Student: The target is a glutaredoxin domain-containing protein from Actinomycetota: MAGEIVVYTRPGCPFCFMLRRGLRKRKIRFTEVNIWEDPAAAAAVRAVADGNETVPTVHVAGQWLVNPKAAKVAELAAA

The starting nanobody, numbered sequentially, is: QVQLVESGGGLVQPGRSLRLSCAASGYTYTFPYMAWYRQAPGKQRELVASILDNGKTNYADSVKGRFTISRDNGKNTVYLQMNSLKPEDTAVYYCNVLPRSYWGQGTQVTVSS

Tutor: Every structure and binding outcome here is computed rather than measured.

Student: The binder's Asn96, in CDR3, grazes the target's Ala40. Does N96D favour or disfavour binding?

Tutor: It is predicted to disfavour it. Asp96 finds no steady partner, and although some packing appears elsewhere, the binder's Ser101 loses its hydrogen bond to target Asp38. The added negative charge may be unwelcome near that acid.

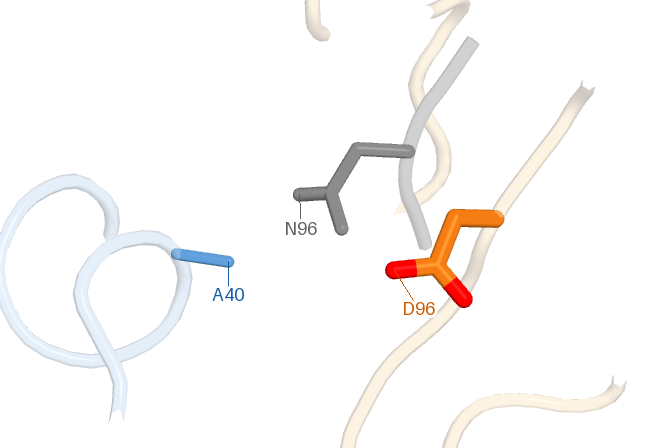
N96D beside target Ala40, with the old side chain gray, the new one orange and target residues blue. Only one of the repeated predictions is pictured each time, with dashes for its possible hydrogen bonds; only those that persist from model to model count as bonds in the text.

Student: The binder's Tyr29 rests on target Gly3 and Glu4, Pro32 rests on target His59 and Trp64, and Lys56 hydrogen-bonds to target Ala47's backbone. Is the Y29S, P32N, K56L variant a weaker or stronger partner?

Tutor: Weaker, the predictions suggest. Asn32 keeps proline's partners, but little Ser29 loses its contacts, and leucine's side chain cannot hydrogen-bond. Any of the three could be responsible.

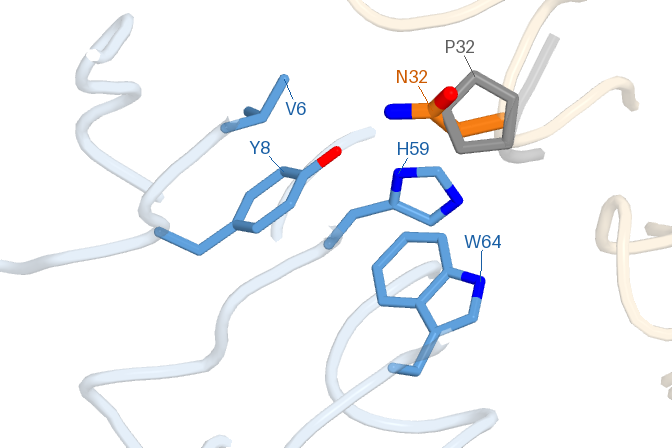
P32N with target Val6, Tyr8, His59 and Trp64.

Student: In CDR2, Asn54 only brushes target Trp64. Should I worry that N54S might wreck binding?

Tutor: No, it is expected to enhance it, and it enters the working design. Ser54 has no steady target contact, so the contacts don't explain the gain.

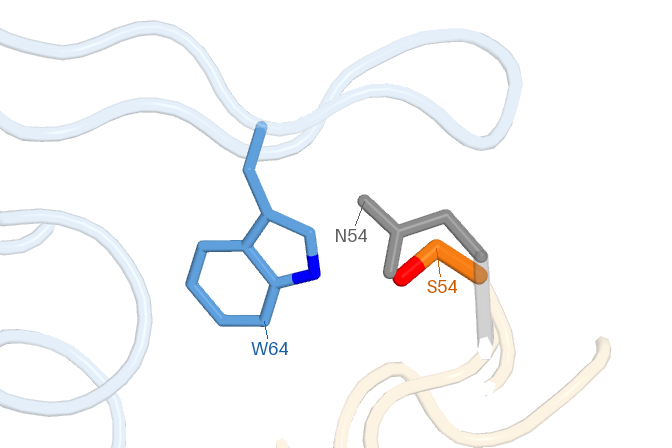
N54S near target Trp64.

Student: The binder's Tyr33 sits against target Ala44, Leu52 against Val48 and Trp64, and Leu98 against Ala40 and Ala41. Are Y33F, L52Y and L98I together tolerated without loss of affinity?

Tutor: No, predicted affinity falls sharply, and no reliable binding arrangement emerges. Small helical alanines may demand a close fit that these altered shapes spoil, but no single swap can be blamed.

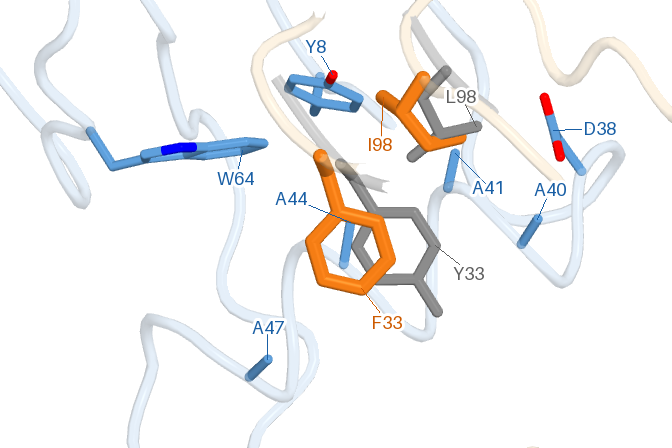
L98I and Y33F with target Tyr8, Asp38, Ala40, Ala41, Ala44, Ala47 and Trp64.

Student: Thr28, in CDR1, has no lasting contact with the target. True or false: T28S strengthens binding.

Tutor: False; predicted binding is essentially unchanged. Serine makes no steady contact either, so the missing methyl group probably matters little. The working design keeps threonine.

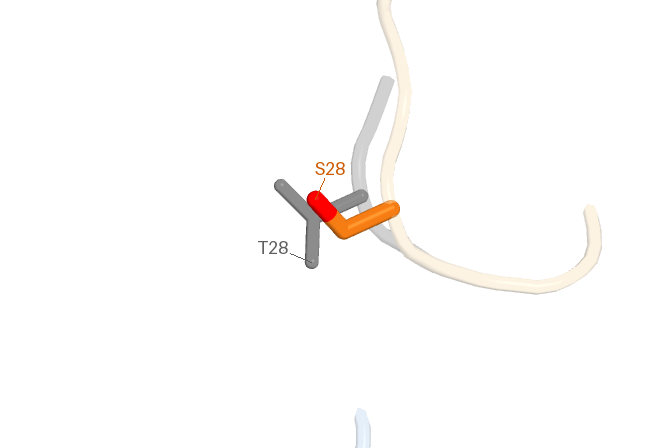
T28S, with no target residue close enough to draw.

Student: The binder's Tyr27 hydrogen-bonds to and leans on target Glu4, while Lys56 bonds to Ala47's backbone and Ser101 to Asp38. What is expected of Y27S, K56T and S101G relative to the working design?

Tutor: Binding is likely much impaired, and the complex cannot be modelled with confidence. Shortening or removing three hydrogen-bonding side chains at once plausibly leaves too few anchors.

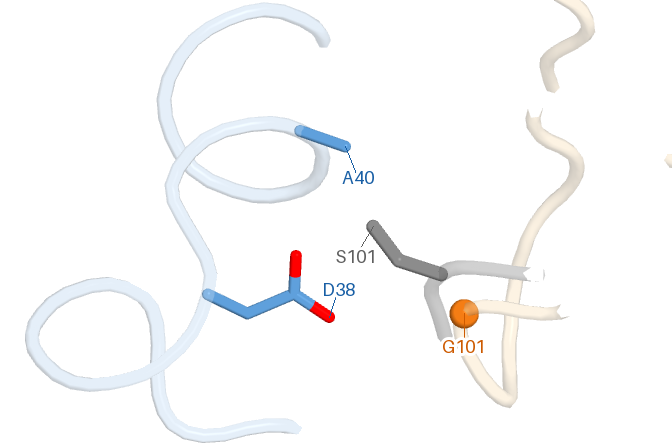
S101G with target Asp38 and Ala40.

Student: Within CDR1, Thr28 has no steady partner, Tyr29 lies on target Gly3 and Glu4, and Tyr33 on target Ala44. Do T28S, Y29Q and Y33W favour or disfavour binding?

Tutor: They favour it in the predictions, and all three join the working design. Gln29 keeps the packing and adds a hydrogen bond to Glu4's backbone, while the broader Trp33 covers target Ala43 as well as Ala44. T28S was neutral alone, so the other two are the likelier contributors.

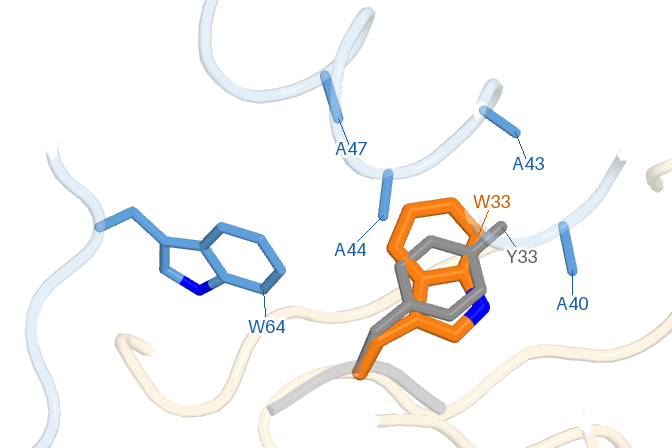
Y33W with target Ala40, Ala43, Ala44, Ala47 and Trp64.

Student: The binder's Arg100 forms a salt bridge with target Glu4. Is the R100Y variant a weaker or stronger partner?

Tutor: Much weaker, it appears from the modelling. Tyr100 packs against and hydrogen-bonds to target Glu4 and Thr31, but the charge pairing is gone. So are the backbone hydrogen bonds from binder Pro99 to target Tyr8 and from Ser101 to Asp38. In this arrangement, arginine seems to hold CDR3 in place.

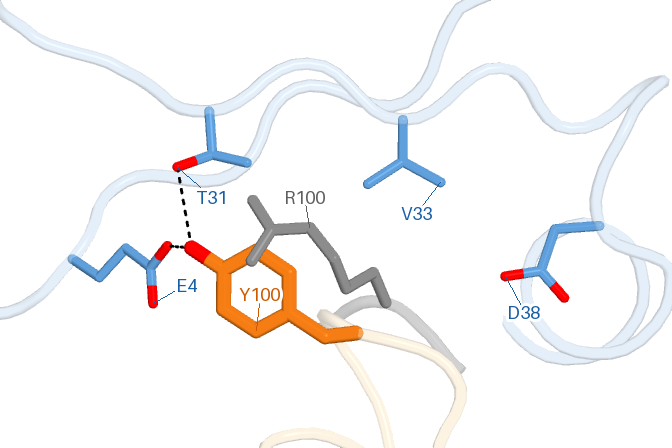
R100Y with target Glu4, Thr31, Val33 and Asp38.

Student: Tyr27 hydrogen-bonds to target Glu4, Lys56 to Ala47's backbone, and Leu98 nestles against Ala40 and Ala41. I'm worried about Y27F, K56R and L98K together. Should I be?

Tutor: Yes, binding is predicted to worsen greatly, with no trustworthy docking. Phenylalanine lacks the bonding hydroxyl, and Lys98 would bring a charge to nonpolar alanines. Both are plausible costs, though neither is isolated.

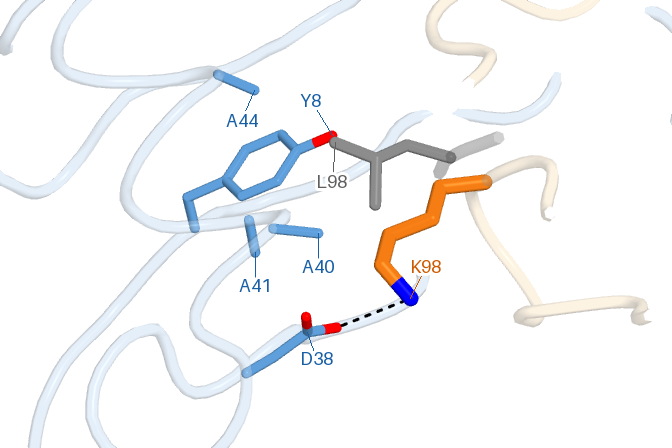
L98K with target Tyr8, Asp38, Ala40, Ala41 and Ala44.

Student: Tyr27 bonds to target Glu4, Pro32 meets His59 and Trp64, and Leu52 meets Val48 and Trp64. Is the combination Y27R, P32L and L52F tolerated?

Tutor: No, much of the predicted affinity is lost, and the binder's placement becomes uncertain. Losing proline's rigid ring might unsettle CDR1, but the three effects are entangled.

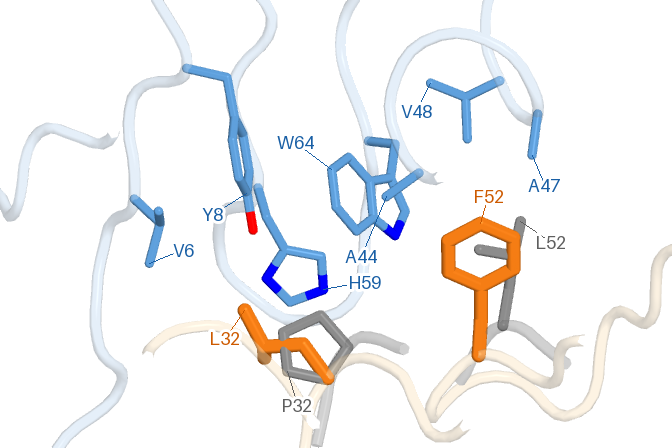
L52F and P32L with target Val6, Tyr8, Ala44, Ala47, Val48, His59 and Trp64.

Student: Take just Leu52, against target Val48 and Trp64. True or false: L52F alone strengthens binding.

Tutor: False; computed binding stays about the same, so leucine remains. Phe52 keeps both partners and adds target Ala44 and Ala47, showing that more contact need not help. This points to Y27R or P32L as the trouble in the previous variant.

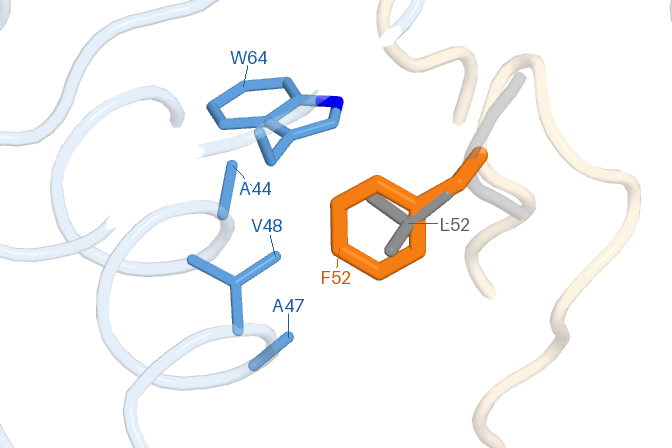
L52F with target Ala44, Ala47, Val48 and Trp64.

Student: Tyr27 bonds to target Glu4, Leu98 touches Ala40 and Ala41, and Pro99 lies on Val6 with a backbone hydrogen bond to Tyr8. How should Y27L, L98F and P99V compare with the working design?

Tutor: Binding is likely far poorer. The binder shifts, Leu27 and Val99 have no steady partners, and Phe98 moves onto target Val6. Trp33 picks up Ala40 and Ala41, but that apparently cannot offset the lost hydrogen bonds, including Ser101's backbone bond to Asp38.

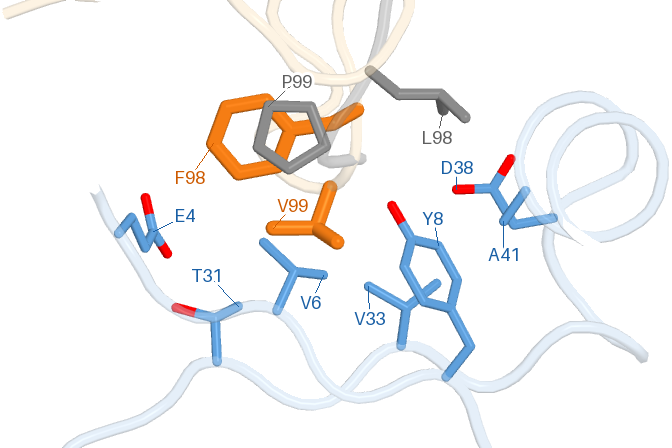
L98F and P99V with target Glu4, Val6, Tyr8, Thr31, Val33, Asp38 and Ala41.

Student: The binder's Pro32 sits against target His59 and Trp64. Does P32K alone favour or disfavour binding?

Tutor: It strongly disfavours predicted binding, leaving no convincing complex. A long, charged side chain probably fits these rings poorly. Every variant replacing Pro32 has fared worse, suggesting that its compact, rigid shape matters.

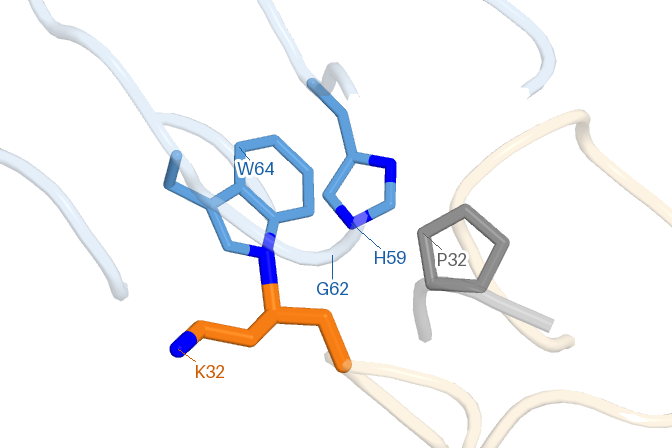
P32K with target His59, Gly62 and Trp64.

Student: Leu52 contacts target Val48 and Trp64, and Asn96 skims Ala40. Is the L52I, N96A variant weaker or stronger?

Tutor: Stronger, by prediction, and it becomes the working design. Ile52 keeps the same partners, and Ala96 has no steady one. Nearby, Pro32 gains a backbone hydrogen bond to target Trp64, Leu98 reaches Tyr8, and Trp33 trades Ala43 for Ala40. The pair may let its neighbours seat better.

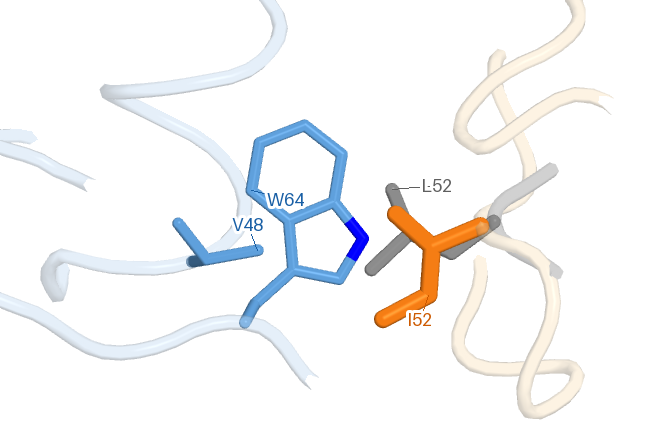
L52I with target Val48 and Trp64.

Student: Ile52 lies on target Val48 and Trp64, Pro99 engages Val6 and Tyr8, and Arg100 now only grazes Val33 and Asp38. Should I worry about I52L, P99H and R100Y?

Tutor: Yes, binding is predicted to worsen. The binder shifts: His99 meets target Val33, Trp33 hydrogen-bonds to Tyr8, and Leu52 exchanges Val48 for Ala44 and Ala47. Tyr100 hardly reaches Glu37 and Asp38, perhaps too little to repay the loss of Pro32's backbone bond and Leu98's packing on Tyr8 and Ala40.

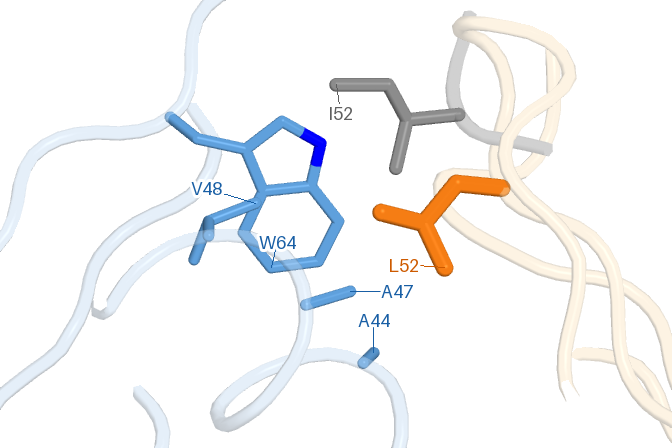
I52L with target Ala44, Ala47, Val48 and Trp64.

Student: In the working design, Ala96 has no steady partner, Pro99 still engages target Val6 and Tyr8, and Arg100 brushes Val33 and Asp38. Are A96N, P99H and R100Y tolerated?

Tutor: Yes, predicted affinity even improves, and all three are kept. The binder again shifts, with His99 on target Val33 and Trp33 bonded to Tyr8, while Asn96 grazes Ala40. This time Tyr100 packs on Asp38 and Pro39 and hydrogen-bonds to Asp38 through its backbone. That seems to outweigh losing Tyr27's bond to Glu4 and Pro32's to Trp64. Only Ile52 and Asn96 distinguish this from the previous variant, so Tyr100's value appears to depend on its surroundings.

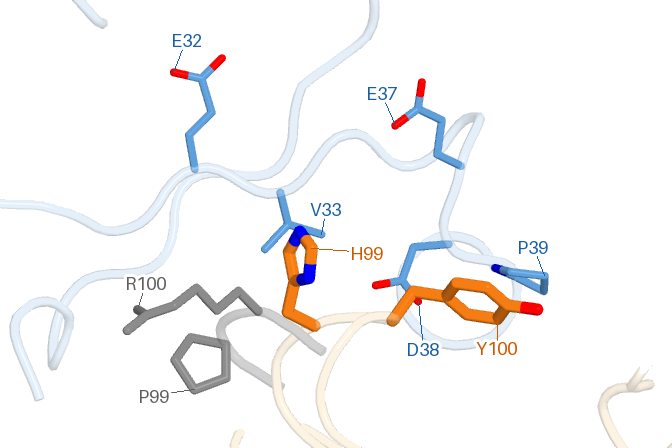
P99H and R100Y, with the old binder laid onto the new pose, beside target Glu32, Val33, Glu37, Asp38 and Pro39.

Student: Ser28 and Gln29 now just skim target Glu4, and Ile52 rests on Ala44 and Ala47. True or false: S28N, Q29R and I52F strengthen binding.

Tutor: False; predicted binding gets much weaker, with no dependable placement. Phe52 was tolerated earlier, so either the shifted arrangement leaves it less room or the CDR1 swaps are at fault.

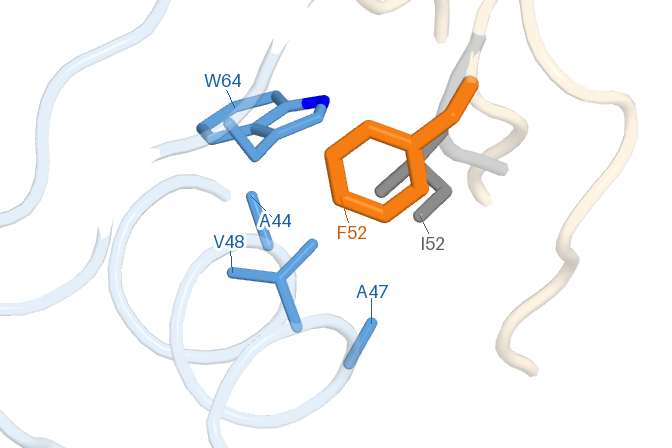
I52F with target Ala44, Ala47, Val48 and Trp64.

Student: Which design comes out best?

Tutor: The one carrying T28S, Y29Q, Y33W, L52I, N54S, P99H and R100Y. It is predicted to bind far better than the start, with a confidently modelled interface: QVQLVESGGGLVQPGRSLRLSCAASGYSQTFPWMAWYRQAPGKQRELVASIIDSGKTNYADSVKGRFTISRDNGKNTVYLQMNSLKPEDTAVYYCNVLHYSYWGQGTQVTVSS

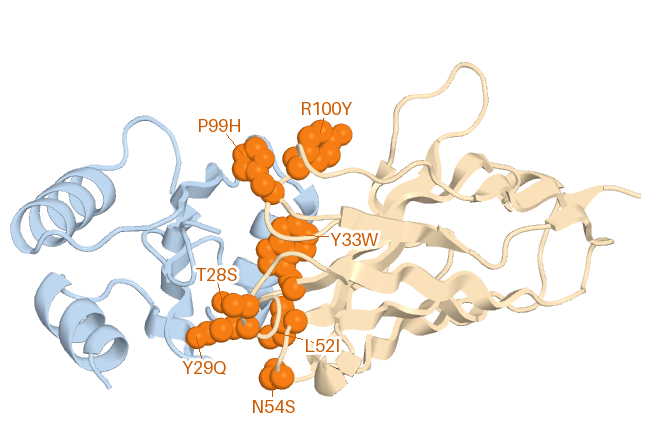
The final complex, with the target pale blue, the binder pale orange and side chains that differ from the start as orange spheres.

Student: What does this target want from a binder?

Tutor: The predictions favor broad, uncharged packing over its alanine-rich helix. The binder's Trp33 covers Ala40, Ala41 and Ala44 and hydrogen-bonds to Tyr8. Branched, hydrophobic Ile52 covers Ala44 and Ala47, while framework Tyr37 and Leu47 meet Pro39 and Ala40.

Around that core, they favor compact Pro32 against target His59 and Trp64, Asp53 hydrogen-bonding to both, and Lys56 reaching Ala47's backbone. In CDR3, the rings of His99 and Tyr100 suit target Val33, Asp38 and Pro39 when accompanied by Ile52 and Asn96.

They argue against lysine at binder position 32, aspartate at 96, and stripping several hydrogen-bonding side chains at once. Avoid replacing Arg100 alone while it pairs with target Glu4: tyrosine there is favored only in a shifted arrangement that lets it settle on Asp38 and Pro39.